Recognition of a TNase-like domain by a helical minibinder

The target was a TNase-like domain-containing protein from Chelatococcus, of which the sequence used here may represent a single domain. The site was a patch of beta strands and neighboring loops, and the binder was a miniprotein of 94 residues. All structures and binding outcomes described here came from computational prediction, not from measurement.

Target sequence: MERSEIPAAVSVRGVAQRGTFAAEVLRVVDGDTIEARVAVWPGHEIRTKVRIAGLDAPERAGRCREERRAAQAAHEALARLVRDGGIVLSQVQPDKYFGRVVARVFDAKDQDVGALLREAGHARAYAGGRRDSWCNGQAQHRDPPVTPMRQG

Starting binder: HRRRLSREEREELIKRLRALEKIAIKMLEENPGDEQLQFLLHHIRYYRRRLENDDDDDDDDDDDDDDDRDEDDENLESVLRIMEHIREYYYRRR

The two are predicted to dock like this:
Amino acid sequence: MERSEIPAAVSVRGVAQRGTFAAEVLRVVDGDTIEARVAVWPGHEIRTKVRIAGLDAPERAGRCREERRAAQAAHEALARLVRDGGIVLSQVQPDKYFGRVVARVFDAKDQDVGALLREAGHARAYAGGRRDSWCNGQAQHRDPPVTPMRQG
Amino acid sequence: HRRRLSREEREELIKRLRALEKIAIKMLEENPGDEQLQFLLHHIRYYRRRLENDDDDDDDDDDDDDDDRDEDDENLESVLRIMEHIREYYYRRR
């Protein structure tokens, strides 16, 4: 009898829907990454790092003081957003660079955490490619050099 | 605090992970959109590759007592348990 409480093991915020995973935040790693205990099977969880999809966040080891301060602020903002501990992951995809996953993250109020971080100025939308500096007083647009050089 | 895996323990885990990987792939052929199995297969492959690469780089000479390996060991056990439950669940329903 292994079915005991199968639906009730849903407890991590009752998110046994197809395509989503209930999880519990264990710690905030930085402004776009958390470590979570993800409910994968009733009564069973896997710890993994979750990178919030579509974000470019400042780095804690950034080259300038502005970036390092922004990274601390982003970390604190994410920690506040997930303070209740319960989250929901959706559109989970493998992270090909690490043994972690990339996902959309929703907080206990069903709000998109990535969107909230962007709206608060703690991260930028990111779809890959070059990222703008955090060191010149924000995500300001810069004039490129006169001519684009060959890539490289 | 957990200890490092012995060579025998690592080889045994690699064999189990290879077997579970084949099973997960076969189950996904029957249910290609099963995100739960996709999540699990990702982690099965991660731990299998990690254990195989550690074997290539014998004698991890890290002097680190507090690395992430304790948490990875617990997580690997969870992956293995979940796959065993899934195997039993699917085979029983046949």

The target's strands presented the nonpolar side chains of F21, V38, V40, W41, I46 and V101, together with H44, R47 and T48, while its loops added G19, V92, P94, F98 and G99. The binder's second helix lay across the stretch from F21 to G99, and its third helix ran along W41, H44, I46 and R47. Each candidate was made from the parent, the best design up to that point, and replaced it only if predicted to bind better.

The I86A variant was predicted to bind more strongly than the starting design, and it became the parent. Position 86, in the binder's third helix, touched the target's W41 as isoleucine and still did so as alanine. A methyl group was evidently enough to reach the indole ring, and the branched side chain may have crowded it. Alanine also favors a helical backbone. The gain came even though the binder's F39 lost touch with the target's V101.

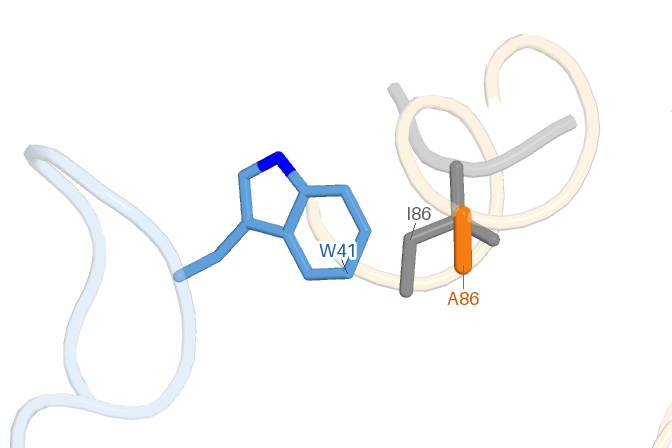
The I86A mutation beside the target's W41, with the old side chain in gray, the new one in orange and target residues in blue, as in all the close-ups. Here and below, any dashes link polar atoms that lie close in one sampled model; the discussion ignores those that don't recur across predictions.

The next mutation was R50K, which gave a binder predicted to be about as tight as the parent. Neither arginine nor lysine at this position in the second helix held a lasting contact with the target, and the positive charge was conserved. The binder's E71 came to rest against the target's R47, with no evident benefit. The mutation was not kept.

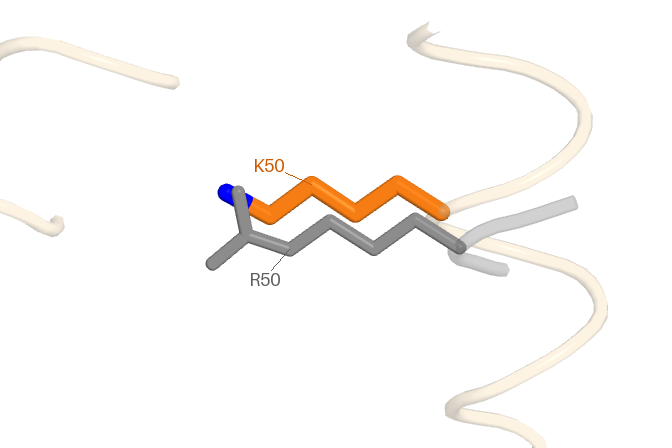
The R50K mutation, with no target residue near enough to be drawn.

With F39W included, the binder was expected to fall far short of the parent. F39 projected from the second helix into a hydrophobic pocket formed by the target's F21, V38, V40, I46 and V92. With tryptophan in its place, the complex could not be modelled reliably, so no new contacts could be assigned. The likely reason was fit: a pocket that suited a phenyl ring may have had no room for the larger indole and no partner for its NH group. Phenylalanine was retained.

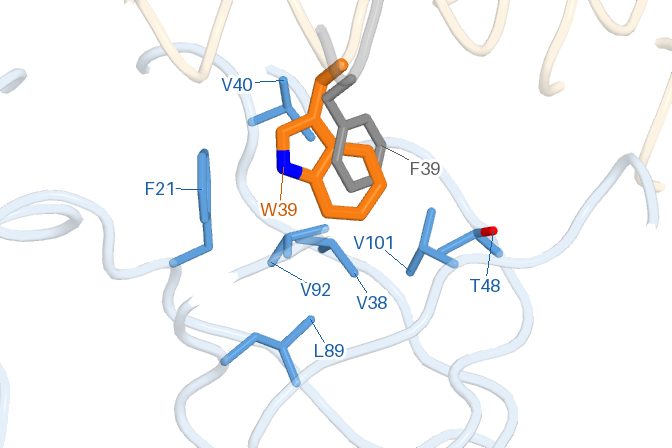
The F39W mutation among the target's F21, V38, V40, T48, L89, V92 and V101.

With E35A, predicted binding came out stronger than for the parent. The binder's E35, at the start of the second helix, had leaned against the target's G19 and F21, and alanine met the same residues. Neither offers a positive charge to balance a carboxylate, so the glutamate may have been giving up water for little return, whereas a methyl group could cover this surface without that cost. The new parent carried I86A and E35A.

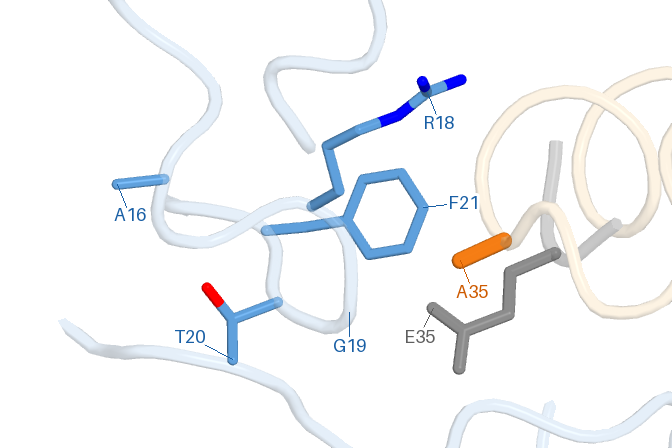
The E35A mutation near the target's A16, R18, G19, T20 and F21.

The E71R variant was predicted to bind less strongly than the parent and was set aside. In the parent, E71 of the binder's third helix formed a salt bridge with the target's R47. Arginine paired instead with the target's own E35, while also lying against R47. One ion pair had thus been traded for another, and the closeness of the positive side chains may have made the trade unfavorable in this setting.

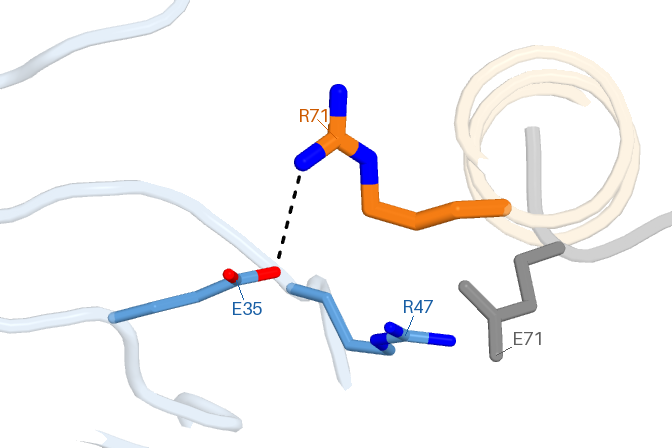
The E71R mutation with the target's E35 and R47.

Another candidate carried E71Y, and it was modelled as holding the target about as tightly as the parent did. Tyrosine gave up the salt bridge to the target's R47 and made no persistent contact in its place. The bridge therefore seemed to be worth little, as is often true of ion pairs exposed to water. The parent was unchanged.

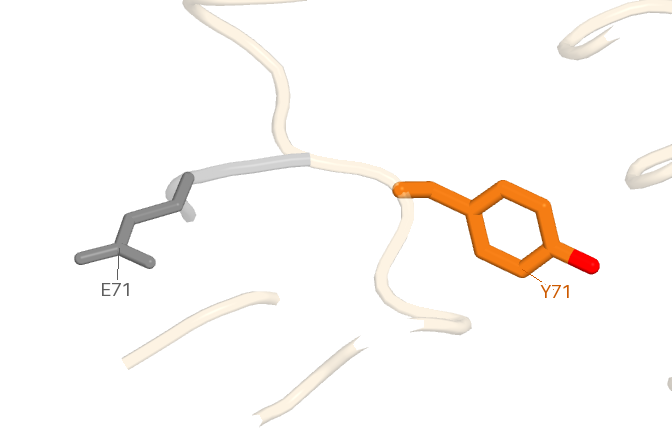
The E71Y mutation, with the old binder laid onto the new pose and no target residue close enough to be drawn.

A binder that included Y46R was expected to track the parent closely. Y46, in the second helix, rested on the target's loop residues F98 and G99. Arginine preserved that contact and added a hydrogen bond to the backbone of the target's R47. The binder's H42 also gained a hydrogen bond to the backbone of the target's F98 and touched F98 and V101, but the binder's H43 lost its hydrogen bond to the target's T48. These changes may have offset one another, and tyrosine stayed.

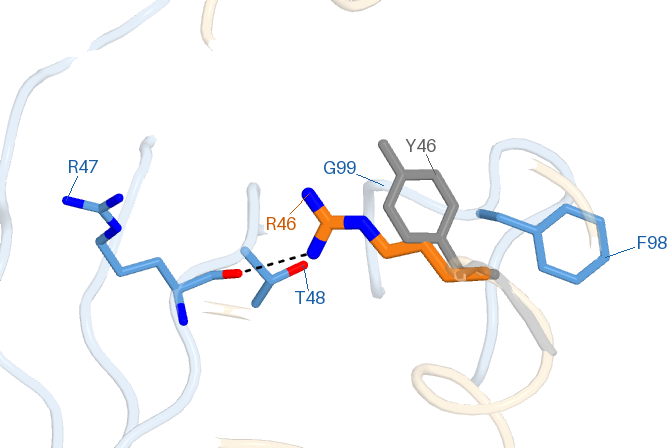
The Y46R mutation with the target's R47, T48, F98 and G99.

With E71G, computed binding came out about equal to that of the parent. Glycine only grazed the target's R47, and the binder settled into a shifted position. That the whole side chain could be removed without a clear penalty agreed with the tyrosine result and again suggested that the salt bridge was dispensable. The mutation was not adopted.

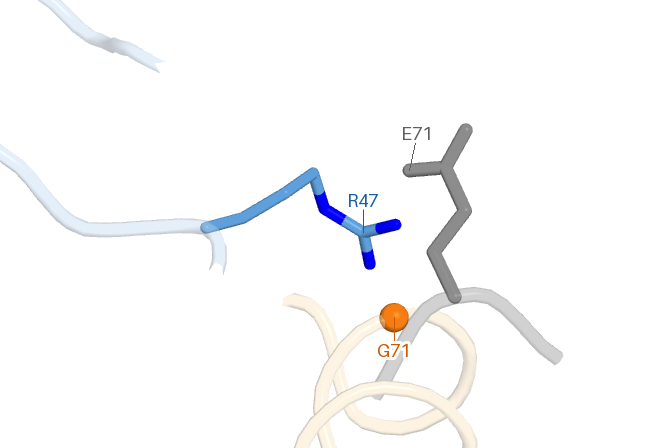
The E71G mutation beside the target's R47.

The D34L variant was predicted to bind less strongly than the parent. D34 sat in the binder's loop just before the second helix and had no regular partner on the target. Leucine reached the target's A16, and the binder's Q36 newly touched the target's V15. These added contacts did not explain the decline, and the aspartate was kept.

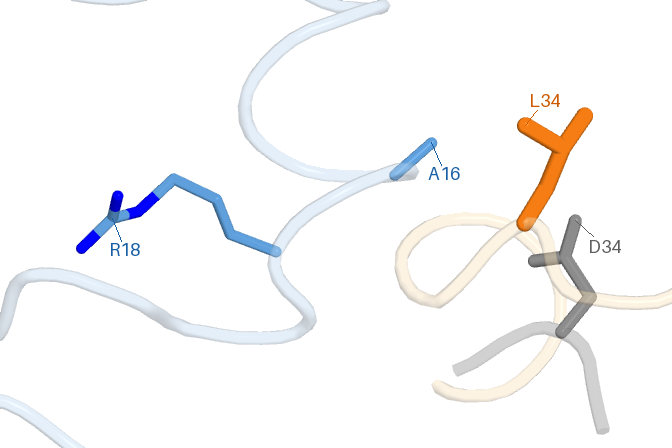
The D34L mutation near the target's A16 and R18.

At the same position, D34H produced what was predicted to be a looser binder than the parent, and it too was dropped. Histidine, like aspartate, found no stable hold on the target. The binder moved on the surface, however, and its Y90 came away from the target's W41. The effect therefore appeared to be indirect, with a change in the loop felt as far away as the third helix.

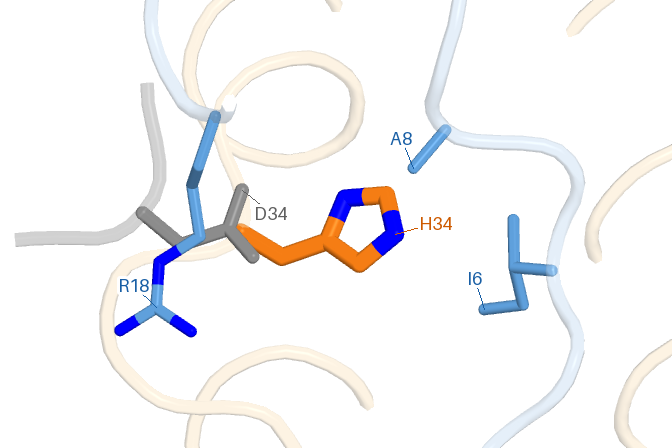
The D34H mutation near the target's I6, A8 and R18.

With Y90Q in place, the binder was expected to underperform the parent. Y90, near the end of the third helix, lay against the target's W41, whereas glutamine made no consistent contact. A broad aromatic ring is better suited than a flexible amide to covering an indole, which plausibly accounted for the difference. Tyrosine remained.

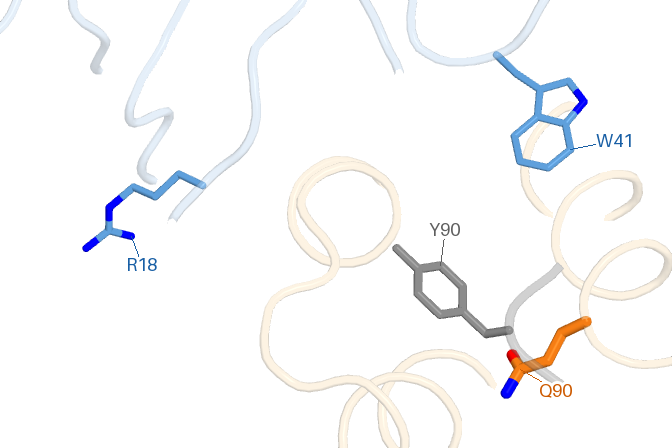
The Y90Q mutation with the target's R18 and W41.

With H85A and Y89W together, predicted binding came out weaker than for the parent. In the third helix, H85 had touched the target's W41 and H44 and formed a hydrogen bond with H44, while alanine reached only W41. Y89 had met the target's V12 and W41, and tryptophan kept W41 while exchanging V12 for I6 and R13. The lost hold on H44 was one possible cause and the bulkier ring another, but neither mutation was examined alone. Both were discarded.

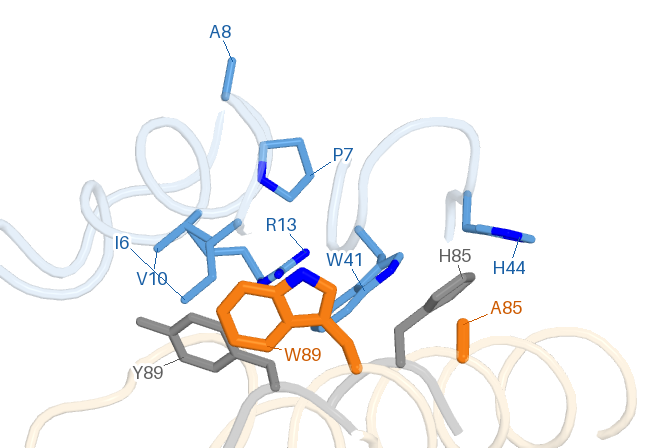
The H85A and Y89W mutations with the target's I6, P7, A8, V10, R13, W41 and H44.

The D34V variant was predicted to bind about as strongly as the parent, which stayed in place. Valine did not engage the target, and the binder's L40 and Y90 lost their contacts with the target's V40 and W41, respectively. Since valine was tolerated, the earlier declines at this loop position could not be blamed simply on removing the negative charge. Nor could the separation of Y90 from W41 fully explain the histidine result, because it recurred here without a clear cost.

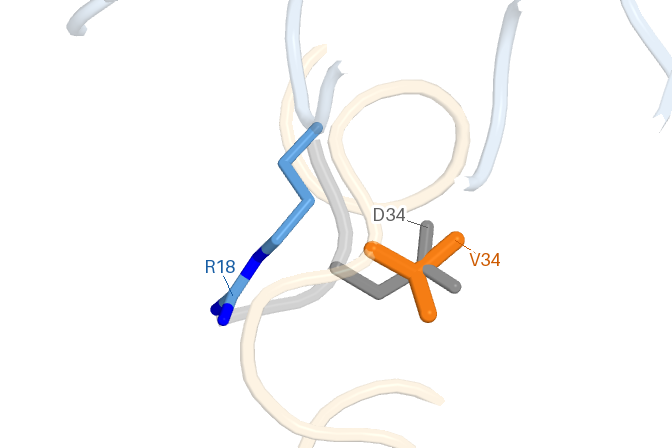
The D34V mutation near the target's R18.

The next candidate combined E71R with I82T, and it was predicted to be a tighter binder than the parent. I82, in the third helix, had contacted the target's V40, W41, H44 and I46, and the smaller threonine kept all but I46. R71 lay near the like charge of the target's R47 and formed no salt bridge. In the second helix, F39 gained contact with the target's T48 and V101, Q36 traded its hydrogen bond to the backbone of the target's V40 for simple packing against that residue, and L40 drew away from it.

A smaller residue at position 82 may have let the helices settle so that F39 sat more fully in its pocket. Because E71R alone had been unfavorable in the same parent, I82T was the likelier source of the gain, but it was never tried alone and the two may have acted together. Both were carried forward, joining I86A and E35A.

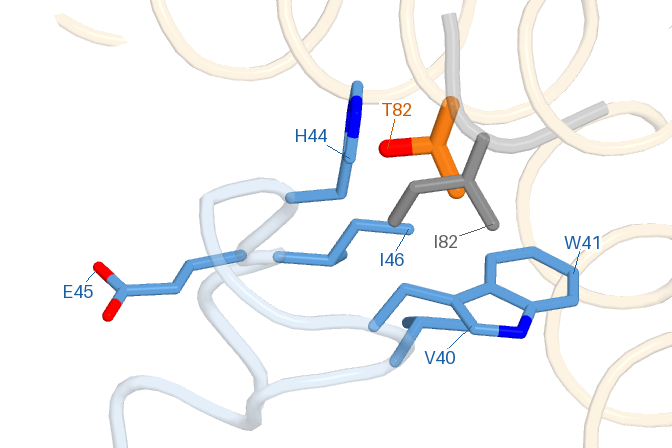
The I82T mutation with the target's V40, W41, H44, E45 and I46.

A binder that included H43M was expected to keep pace with this new parent, and it did not replace it. H43, in the second helix, touched the target's I46 and T48 and formed a hydrogen bond with T48. Methionine retained only the contact with I46, and the binder's Y89 slipped off the target's W41. The hydrogen bond thus seemed expendable, at least when a long, flexible side chain could still cover I46.

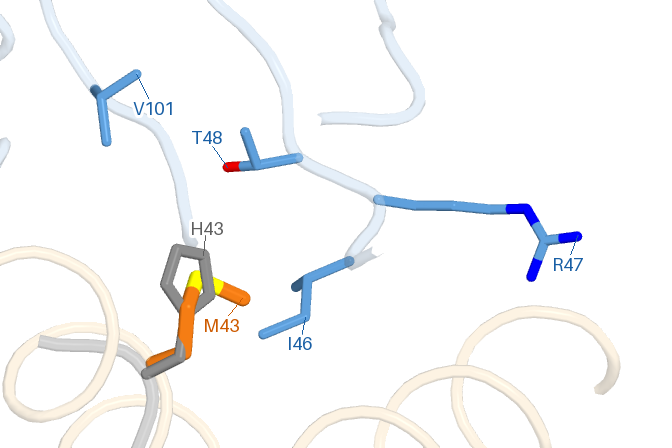
The H43M mutation with the target's I46, R47, T48 and V101.

With Q36S and H43V together, computed binding came out far weaker than for the parent, and neither was kept. Q36 had rested on the target's F21, V40 and W41. Serine lost F21 but stayed against V40 and W41, forming a hydrogen bond to the V40 backbone. Valine at position 43 no longer reached I46 or T48. The binder shifted, and its F39, R49 and Y89 lost the target's V101, F98 and W41, respectively. Shortening the side chains on both sides of F39 may have undermined the seating of the second helix, though the blame could not be divided between the mutations.

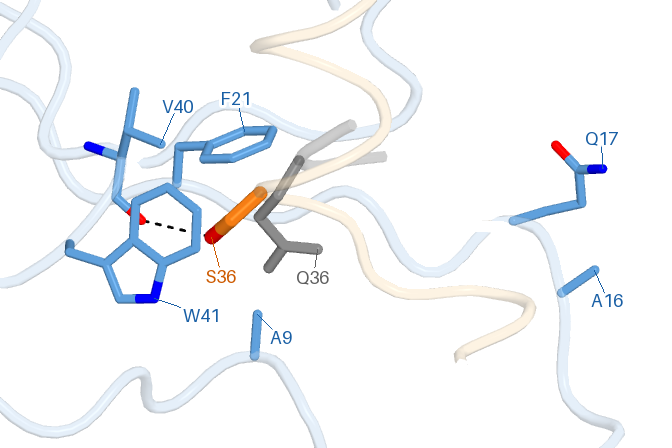
The Q36S mutation with the target's A9, A16, Q17, F21, V40 and W41.

The R50K variant, made this time from the current parent, was again predicted to bind about equally well. Neither side chain at position 50 engaged the target, and the binder's Y89 parted from the target's W41 without evident consequence. Arginine was retained.

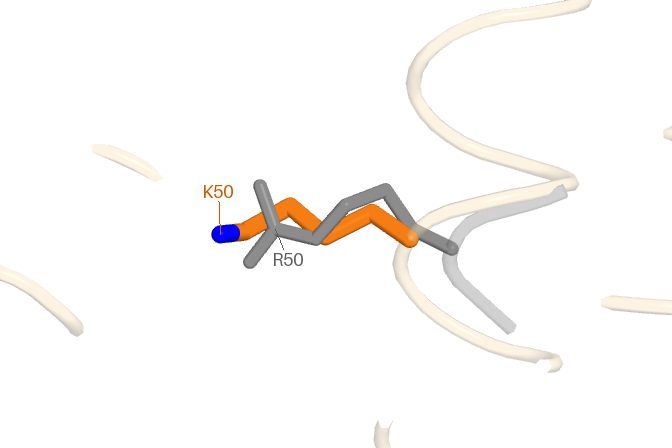
The R50K mutation in the later parent, with no target residue within drawing distance.

The next mutation was Y46E, and the resulting binder was predicted to be about as tight as the parent, which was kept. Glutamate stayed against the target's F98 but lost G99. Aromatic, positive and negative side chains had now all been tolerated at position 46, suggesting that this edge of the interface discriminated little among them.

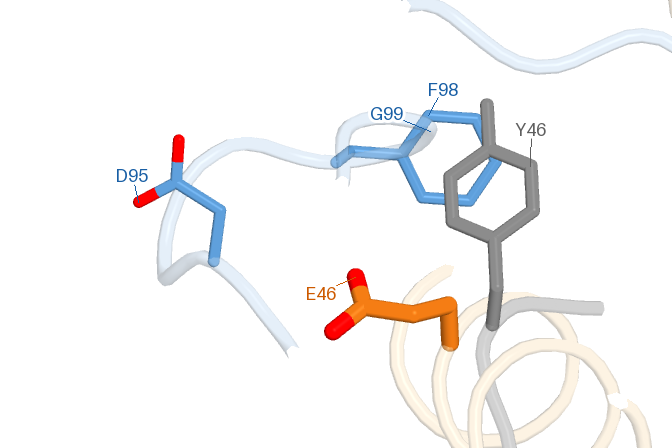
The Y46E mutation with the target's D95, F98 and G99.

The best design overall carried E35A, E71R, I82T and I86A. It was predicted to bind far better than the starting design, and its interface was modelled with confidence.

Final binder: HRRRLSREEREELIKRLRALEKIAIKMLEENPGDAQLQFLLHHIRYYRRRLENDDDDDDDDDDDDDDDRDRDDENLESVLRTMEHAREYYYRRR

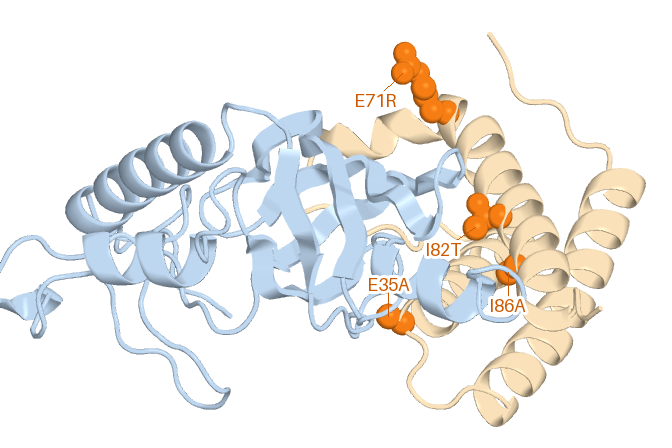
The whole final complex, with the target in pale blue, the binder in pale orange and the side chains that differ from the start as orange spheres.

The predictions favored a binder that filled the target's hydrophobic pocket with phenylalanine at position 39, surrounded by F21, V38, V40, I46, T48, V92 and V101, and they strongly disfavored tryptophan there. Beside it, they favored alanine over glutamate at position 35, facing the target's G19 and F21, and side chains long enough to reach the surface at positions 36 and 43, with glutamine at the first and histidine or methionine at the second. Shortening both at once was to be avoided.

Around the target's W41 and H44, the predictions favored a mixture of small side chains and rings: alanine at binder position 86, threonine at 82 as tested alongside R71, and tyrosine rather than glutamine at 90. H85 and Y89 fared better than alanine and tryptophan as a pair. The binder's H42 and N75, which formed hydrogen bonds to the backbone of the target's R100 and R47, and V79, which covered I46, were never varied, so their importance remained untested. Positions 46 and 50 tolerated the substitutions tried, and position 71 did not need its salt bridge, although arginine there was unfavorable on its own, as were leucine and histidine at position 34. On the whole, the predictions rewarded a close fit to the pocket and to W41 more than added contacts or ion pairs at the rim.